# Antibody Fv mutations against a Bacillota 4Fe-4S ferredoxin

Target, a 4Fe-4S ferredoxin from Bacillota: MVGHSELKDRSEATTSTADQDQRFSVERWATARGSWTLFPELCKGCGLCIERCPVDVIKWSPELGAYGTNRVTVKAEGCITCKICAYYCPDAAISVTVR

Starting Fv, numbered sequentially along each chain: VH: QVQLKQSDAELVKPGASVKISCKASGYIFWYRRYHWVKQKPEQGLDWIGYIIPLFDFTKYNEKFKDKVTLTADKSSSTASMHLNSLTSEDSAVYFCKRKKTEQYYWGQGTTLTVSS VL: DILMTQSHKFMSTSVGDRVSITCKASQDDENDIAWYQQKPGRSPKVLIYSASKRYTGVPDRFTGSGSGTDFTLTISNVQSEDLTDYFCQQSYYHTETFGVGTKLELK

Predicted complex (target, then binder):
């Protein structure tokens, strides 16, 4: 089982992992209609999500990714939760949930 | 590389409706966001709203919500703005534009004159 | 309510001078500010985007500066072709707000 939440930016954390296996960092933003989630350790900096976003809210992060490459981030306030970025991400680094 | 070609100038009577079109060429139409802007002489630019053709998703400036309807026709790569119940206050130059990150494209403008 | 305020509708200058046009945004949007030039009868042309990045083909006498809510377009060594209209634009949640514009005139 893989996956857990990044604890530093939240006052509360419940890790999704109960075993000693590898965990992925999770960065999650609330959008108007749901959430936009990045797994930074999966993002290889290809930029396809930036090109495909119809509202131009995905951009390069000032922080580097897990492998020293570029990684993306989101201006979540403008996200319309269309899931285009998640659908086309070749590394499954993006998850978009509509509530 | 990208061109936005708008329909010709229009002269219309008060109370009528009009459609102003914006044909996109040279790129993928339906993944993009198309904005509309109104410019009256000496009054600057007013943002009207946008449409994303893929979803027919629209967002309107509240000021124009009851005046304007935005549509898109994927088969002709054309975004259109429909203005209803025209008055002299609607006389202006109307622009379509597309912005993508570091790319800024404007149509040539369409002059609308509402006159009795 | 998002507002873009340009404090001067008209500014007078001479060829060769340095002029600065200011724009105040009502909200911080991570410096998503553009500056446009517009000549009579023409579409606006972008000069500066992201507050300080010069658009391709724009002469280096045009510079953008500022951050947060206060932004400036500076034209050094004004040329006669620069005597036209300038306005700023902010994007906020991919909506757009324009300043009223500043007309640059010969002194």
């Amino acid at each position: 089982m893989v996956g857990h939440s990044e604890l530093k930016d939240r006052s509360e954390a419940t890790t999704s992992t109960a075993d000693q296996d590898q965990r992925f960092s999770v960065e999650r933003w609330a959008t108007a209609r749901g959430s936009w989630t990045l797994f930074p350790e999966l993002c290889k900096g290809c930029g396809l999500c930036i090109e495909r976003c119809p509202v131009d809210v995905i951009k390069w992060s000032p922080e580097l990714g897990a492998y020293g490459t570029n990684r993306v981030t989101v201006k979540a306030e403008g996200c319309i939760t269309c899931k285009i970025c998640a659908y086309y991400c070749p590394d499954a680094a993006i998850s978009v949930t509509v509530r | 590389q990208v061109q936005l070609k708008q329909s010709d100038a229009e002269l219309v009577k008060p109370g009528a409706s009009v459609k102003i079109s914006c044909k996109a060429s040279g790129y993928i139409f339906w993944y993009r966001r198309y904005h509309w802007v109104k410019q009256k002489p000496e009054q600057g630019l007013d943002w009207i709203g946008y449409i994303i053709p893929l979803f027919d998703f629209t967002k309107y400036n509240e000021k124009f919500k009851d005046k304007v309807t935005l549509t898109a026709d994927k088969s002709s790569s054309t975004a259109s703005m429909h203005l209803n119940s025209l008055t002299s206050e609607d006389s202006a130059v109307y622009f379509c534009k597309r912005k993508k990150t570091e790319q800024y494209y404007w149509g040539q403008g369409t002059t609308l004159t509402v006159s009795s | 309510d998002i507002l873009m305020t340009q404090s001067h509708k008209f500014m007078s200058t001479s060829v060769g001078d340095r002029v600065s046009i200011t724009c105040k945004a009502s909200q911080d949007d991570e410096n998503d500010i553009a500056w446009y030039q517009q000549k009579p009868g023409r579409s606006p042309k972008v000069l500066i985007y992201s507050a300080s990045k010069r658009y391709t083909g724009v002469p280096d006498r045009f510079t953008g500066s500022g951050s947060g809510t206060d932004f400036t377009l500076t034209i050094s060594n004004v040329q006669s072709e620069d005597l036209t209209d300038y306005f700023c634009q902010q994007s906020y949640y991919h909506t757009e707000t324009f300043g009223v514009g500043t007309k640059l005139e010969l002194k």

All structures and binding outcomes described here were predicted by computation, and none was measured.

## Trial 1: heavy tyrosine 31 to alanine and arginine 32 to tyrosine

Predicted affinity fell with these CDR-H1 mutations, and the starting design was retained. Neither version could be placed reliably on the target, so contacts offered no explanation.

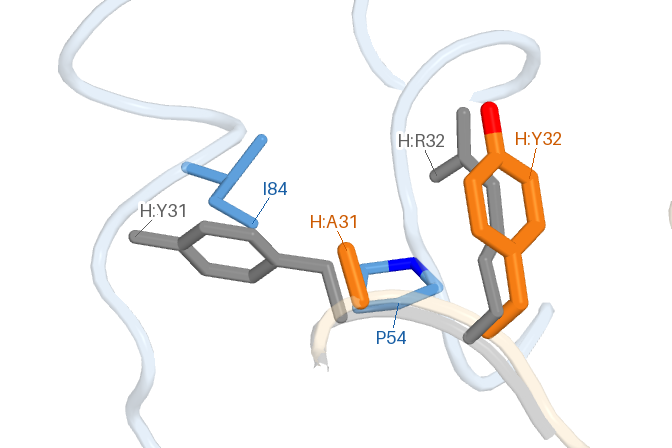
Heavy Ala31 and Tyr32 near target Pro54 and Ile84, with the old binder overlaid on the new pose (old side chains gray, new ones orange, target residues blue). Throughout, dashed lines are the polar contacts of just the one model drawn; the text counts only contacts that most of the models share.

## Trial 2: heavy lysine 100 to histidine and threonine 101 to glutamine

Computed binding went up, and this CDR-H3 pair was kept. A defined pose emerged, in which heavy His100 and Gln101 hydrogen-bonded to the backbone of target Glu51 and Ile50, respectively, and both bonded to target Asp56. These polar groups probably helped anchor the loop against the helix.

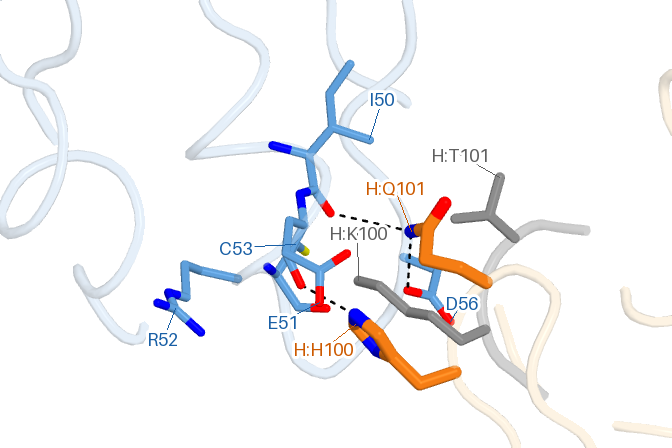
Heavy His100 and Gln101 with target Ile50, Glu51 and Asp56.

## Trial 3: heavy phenylalanine 55 to leucine, light glutamate 30 to aspartate

Predicted affinity rose again, and both mutations were carried forward. In CDR-H2, leucine preserved phenylalanine's hydrophobic contact with target Cys82 and Ile84, while heavy Leu54 replaced heavy Tyr31 against Ile84. In CDR-L1, the shorter aspartate only grazed target Lys59 and Lys75, whereas glutamate had rested against Lys75. These small changes did not clearly explain the gain.

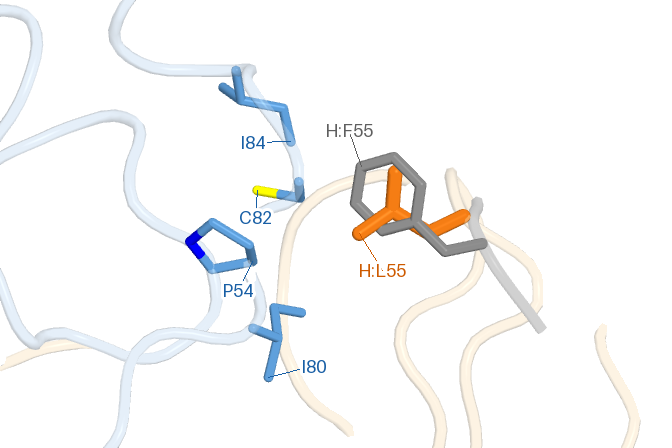
Heavy phenylalanine 55 to leucine, beside target Cys82 and Ile84.

## Trial 4: heavy arginine 33 to alanine and phenylalanine 57 to glutamine, light aspartate 29 to valine and histidine 94 to threonine

This combination lowered predicted affinity and was discarded. Heavy Ala33 and light Val29 gave up salt bridges to target Asp56 and Lys75, although heavy Lys99 and light Asp32 took these over. Heavy Gln57 lost close packing with target Ile80, light Thr94 lost target Val55, and CDR-H3 hydrogen bonds weakened. Reduced hydrophobic coverage may have contributed.

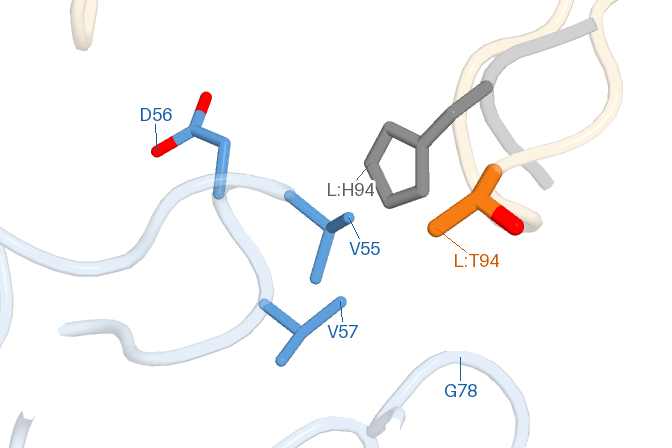
Light histidine 94 to threonine, near target Val55 and Gly78.

## Trial 5: heavy isoleucine 52 to tryptophan, light histidine 94 to leucine

Computed binding went down sharply, so neither mutation was kept. Heavy Ile52 had lain against target Pro54, and light His94, in CDR-L3, against target Val55 and Gly78. No reliable pose remained. Tryptophan may have been too bulky, but its effect was not isolated.

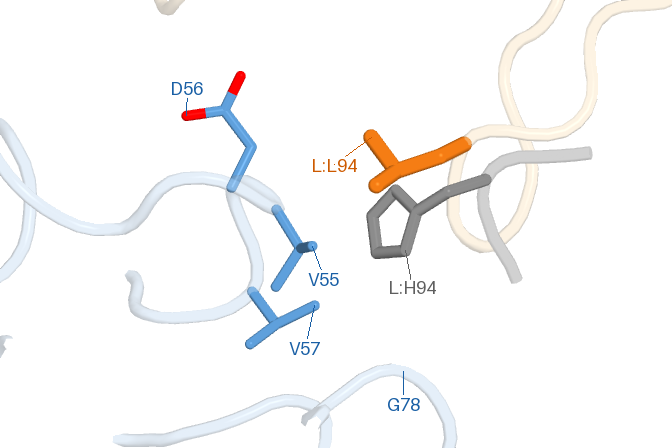
Light histidine 94 to leucine, with target Val55 and Gly78.

## Trial 6: heavy arginine 32 to tyrosine

On its own, this mutation raised predicted affinity and joined the best design so far. Arginine had only brushed target Glu51, and tyrosine made no lasting contact, but light Asp32 gained a salt bridge to target Lys75. The benefit therefore appeared indirect. The same mutation had accompanied a decline in trial 1, with a partner mutation and a different background.

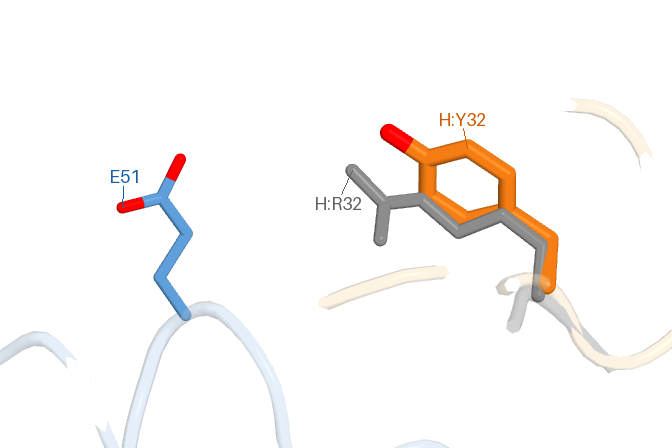
Heavy arginine 32 to tyrosine, near target Glu51.

## Trial 7: heavy tyrosine 31 to alanine, light histidine 94 to threonine

Predicted affinity fell, and the pair was dropped. Heavy residue 31 was marginal to the interface both before and after. Light Thr94 still met target Val55 but lacked histidine's packing and hydrogen bond with target Gly78. A new salt bridge between light Asp29 and target Lys75 apparently did not compensate.

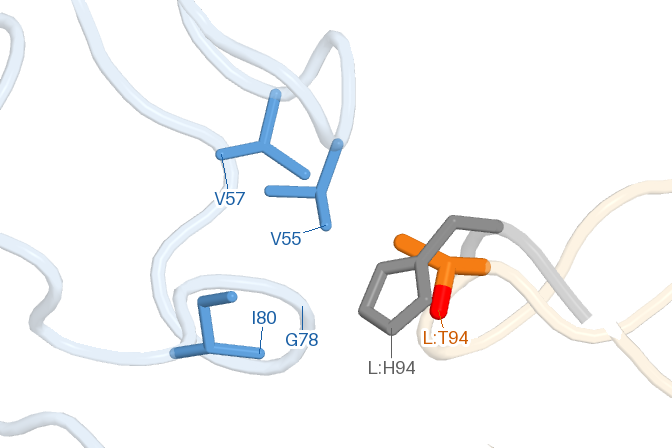
Light histidine 94 to threonine, beside target Val55 and Gly78.

## Trial 8: heavy tyrosine 31 to glycine and phenylalanine 57 to aspartate, light serine 91 to tyrosine and histidine 94 to threonine

A large fall in predicted affinity ruled out this set, and the pose became uncertain. Aspartate put a charge where heavy Phe57 had covered hydrophobic target Ile80, and tyrosine added bulk at light position 91, previously without a stable contact. Either could have been disruptive, as could glycine's flexibility or the loss of light His94's contacts.

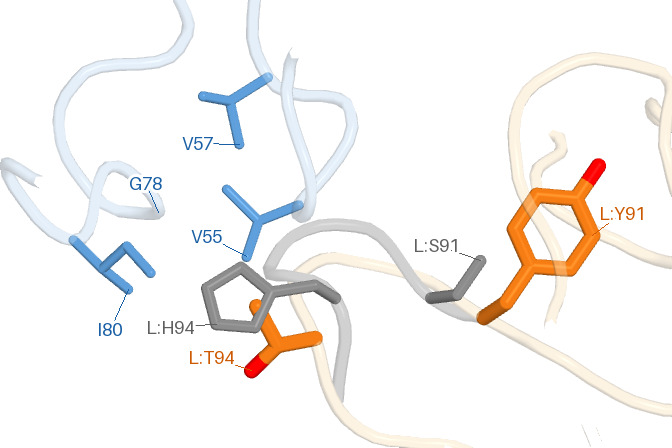
Light Tyr91 and Thr94 with target Val55, Gly78 and Ile80.

## Trial 9: heavy arginine 33 to asparagine and phenylalanine 57 to leucine

Computed binding went down, leaving the best design so far unchanged. The pose shifted. Heavy Asn33 kept arginine's hydrogen bond to the target Pro54 backbone but lost its Val55 packing and Asp56 salt bridge, and heavy Leu57 scarcely reached target Ile80. Neither loss could be singled out.

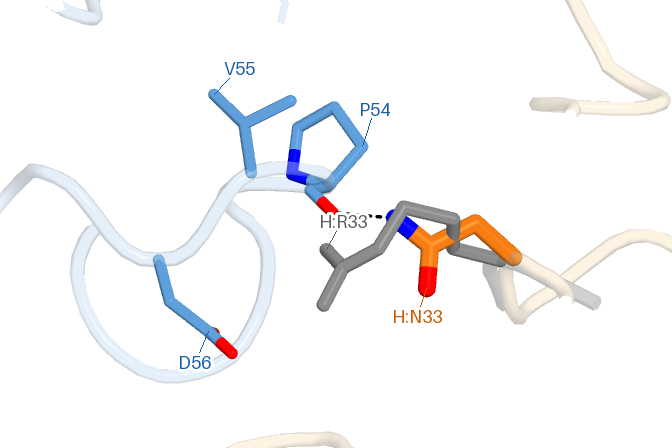
Heavy arginine 33 to asparagine, near target Pro54, Val55 and Asp56.

## Trial 10: heavy arginine 33 to alanine and isoleucine 52 to valine

Predicted affinity rose, and both mutations were adopted. Heavy Ala33 surrendered the salt bridge to target Asp56, and heavy Val52 contacted target Ile80 instead of Pro54. Several hydrogen bonds disappeared, but heavy Tyr31 settled against target Pro54 and Ile84, and heavy Tyr50 against target Val55. The smaller side chains plausibly made room for these rings, although Ala33 had brought no overall gain in trial 4's combination.

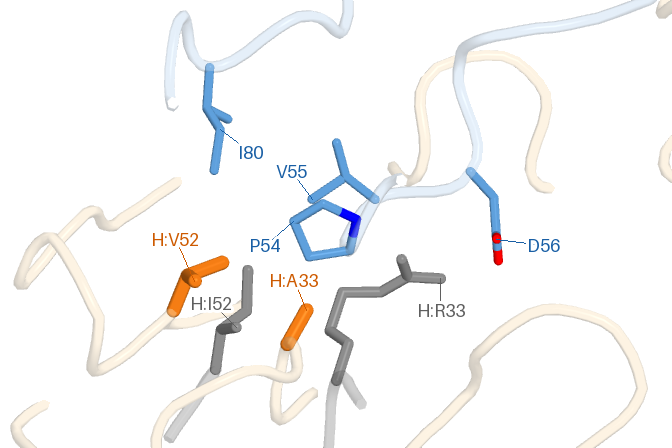
Heavy Ala33 and Val52 with target Pro54, Val55, Asp56 and Ile80.

## Trial 11: light aspartate 30 to glutamine and tyrosine 93 to aspartate

These mutations reduced predicted affinity and were not retained. Neutral light Gln30 lost the salt bridge to target Lys59. Light Tyr93 had spanned target Lys75, Glu77 and Gly78, whereas aspartate placed a negative charge beside Glu77. The pose also moved, bringing heavy Lys99 near target Lys59. Poorer charge matching was a likely cause.

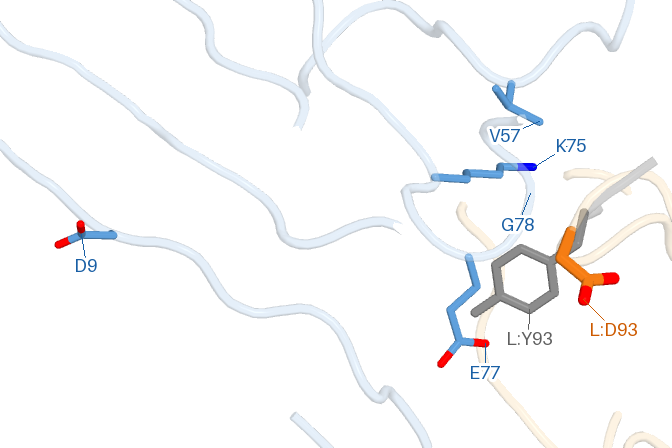
Light tyrosine 93 to aspartate, near target Lys75, Glu77 and Gly78.

## Trial 12: heavy lysine 99 to asparagine, light tyrosine 93 to lysine

Computed binding again went down, and both were set aside. Heavy Asn99 lost the salt bridge to target Asp56. Light Lys93 touched target Glu77 without forming a salt bridge and no longer covered Lys75 or Gly78. With trial 11, this suggested that a broad ring suited position 93 better than either charge, though neither trial isolated it.

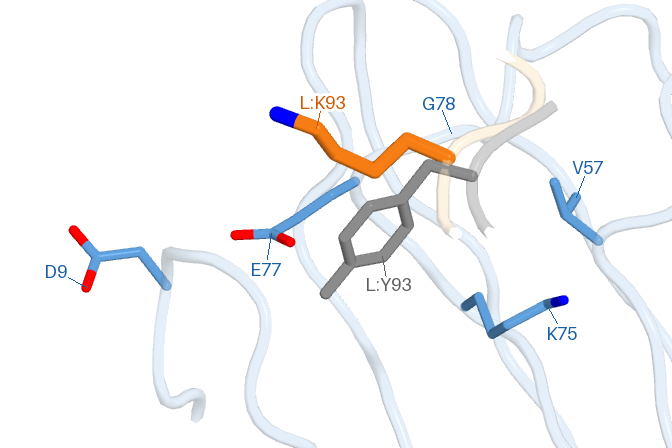
Light tyrosine 93 to lysine, near target Lys75, Glu77 and Gly78.

## Trial 13: heavy phenylalanine 57 to valine

Predicted affinity was essentially unchanged, and phenylalanine stayed. Valine lost contact with target Arg33 but still packed against target Ile80, while heavy Lys59 gained a hydrogen bond to the target Glu77 backbone. A small hydrophobic side chain appeared sufficient here.

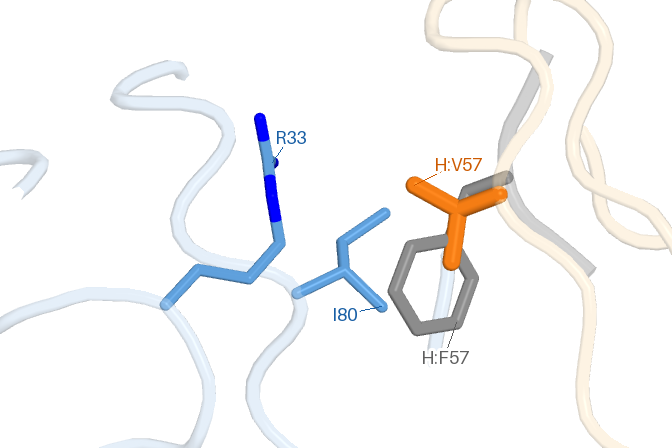
Heavy phenylalanine 57 to valine, with target Arg33 and Ile80.

## Trial 14: heavy tyrosine 50 to serine, leucine 55 to alanine and glutamine 101 to tyrosine, light histidine 94 to tyrosine

Predicted affinity fell steeply, and the set was rejected. Heavy Ser50 lost target Val55, and heavy Ala55 largely withdrew from target Ile80 and Cys82. Heavy Tyr101 reached the target Ile58 backbone but lost glutamine's side-chain bond to Asp56, while light Tyr94 traded a hydrogen bond to target Val55 for different packing. The pose shifted and heavy Tyr31 lost its hold. The added rings apparently could not replace the packing lost from CDR-H1 and CDR-H2.

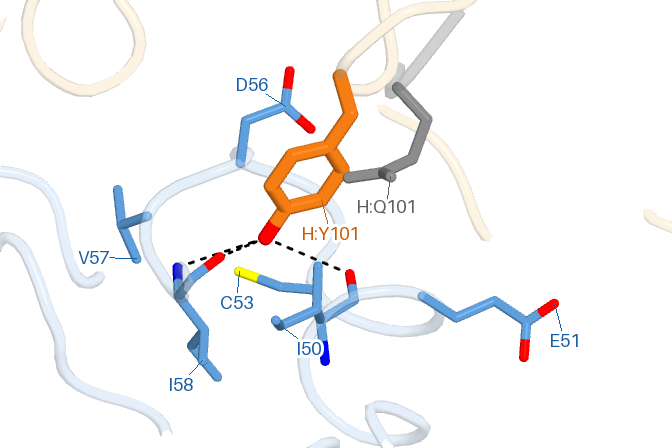
Heavy glutamine 101 to tyrosine, among target Ile50, Asp56 and Ile58.

## Trial 15: heavy tyrosine 34 to leucine, light aspartate 29 to valine, isoleucine 33 to valine and histidine 94 to threonine

Computed binding went up, making this the best design so far. Only light position 94 held a steady target contact, exchanging histidine's contacts with Val55 and Asp56 for threonine's hydrogen bonds to Glu77. In the shifted pose, heavy Tyr32 engaged target Glu51 and Pro54, heavy Ala33 bonded to the Pro54 backbone, and contacts with target Cys82 and Ile84 were lost. Thr94 had featured in earlier declines, so any benefit probably depended on this pose and the accompanying mutations.

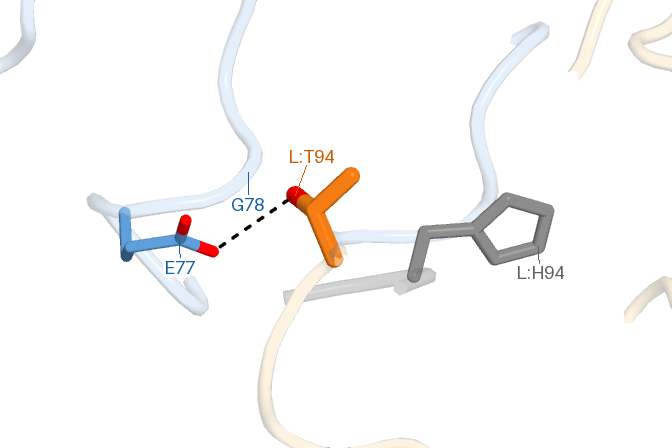
Light histidine 94 to threonine near target Glu77 and Gly78, with the old binder overlaid on the new pose.

## Trial 16: light aspartate 32 to serine

Predicted affinity held about level, and aspartate was retained. Serine gave up salt bridges to target Lys59 and Lys75 at little apparent cost, perhaps because such pairings gain little over contact with water.

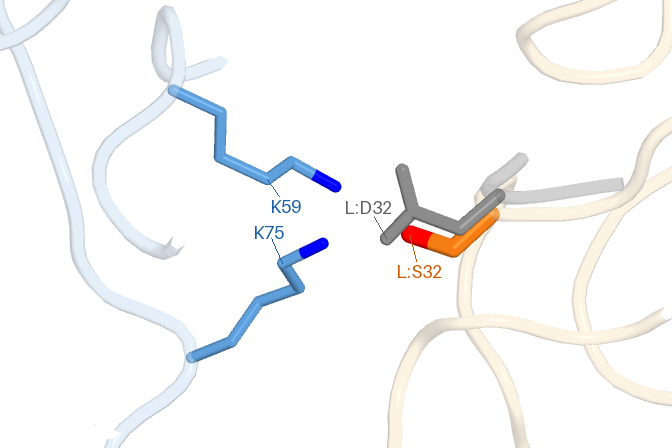
Light aspartate 32 to serine, beside target Lys59 and Lys75.

## Trial 17: light aspartate 28 to tyrosine

Computed binding hardly moved, and the mutation was not adopted. Aspartate had only skimmed target Val2 and tyrosine found no stable partner, consistent with a peripheral position.

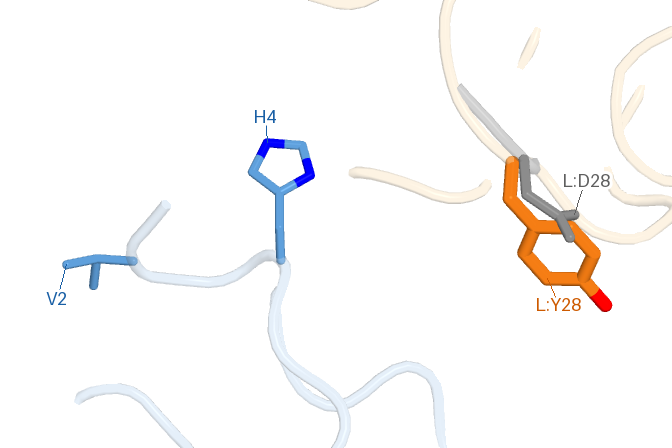
Light aspartate 28 to tyrosine, near target Val2 and His4.

## Trial 18: heavy tyrosine 32 to leucine, tyrosine 50 to tryptophan, phenylalanine 57 to tryptophan and histidine 100 to asparagine

These mutations caused a large fall in predicted affinity and were discarded. Heavy Trp50 and Trp57 extended packing to target Ile80 and Cys82, respectively. However, heavy Leu32 and Asn100 lost their hydrogen bonds to the target Glu51 backbone, and heavy Tyr31 lost target Arg52 and Pro54. Loosening this helix-side anchor probably outweighed the added hydrophobic contact.

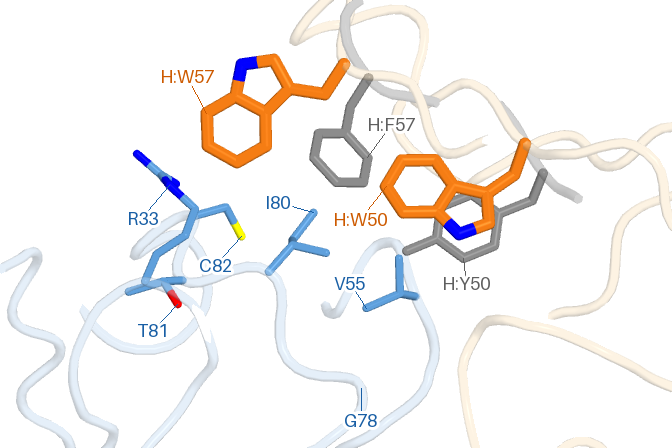
Heavy Trp50 and Trp57 with target Val55, Ile80 and Cys82.

## The best design and what the target favors

The trial 15 design was best overall, with a confidently modelled interface and far higher predicted affinity than the start.

Its sequence: VH: QVQLKQSDAELVKPGASVKISCKASGYIFWYYALHWVKQKPEQGLDWIGYIVPLLDFTKYNEKFKDKVTLTADKSSSTASMHLNSLTSEDSAVYFCKRKHQEQYYWGQGTTLTVSS VL: DILMTQSHKFMSTSVGDRVSITCKASQDVDNDVAWYQQKPGRSPKVLIYSASKRYTGVPDRFTGSGSGTDFTLTISNVQSEDLTDYFCQQSYYTTETFGVGTKLELK

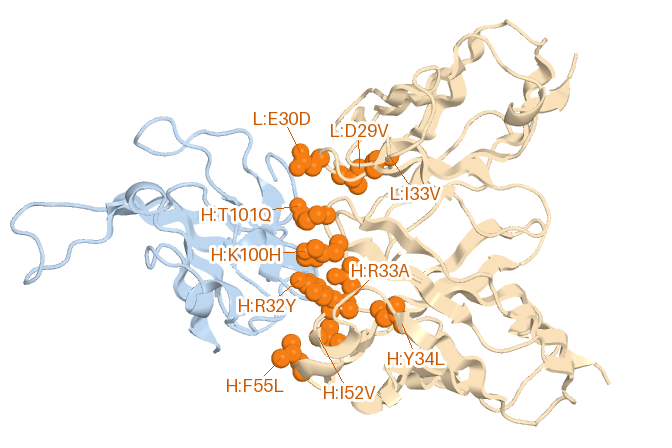
The final complex, with the target pale blue, the binder pale orange and side chains that differ from the start as orange spheres.

The predictions favored a heavy chain anchored on target residues 50 to 56. Aromatic, hydrogen-bonding side chains at heavy 31, 32 and 100 engaged the Glu51 and Arg52 backbone, while heavy Lys99 and Gln101 met Asp56. Target Pro54, Val55 and Ile80 favored hydrophobic cover from the CDR-H1 tyrosines, heavy Tyr50 and either phenylalanine or valine at heavy 57, with small residues at heavy 33 and 52.

On the light chain, acidic residues at 30 and 32 complemented target Lys59 and Lys75, although Asp32 was dispensable. Tyr92 and Tyr93 covered target Lys75 and Glu77, and Thr94 bonded to Glu77 in the final pose.

The predictions disfavored combinations that put a charge at light 93, a polar residue at heavy 57 or tryptophans in CDR-H2, or that removed the bonds to target Glu51 or the Asp56 salt bridge from heavy Lys99. These cautions remain tentative, because each came from mutations made together.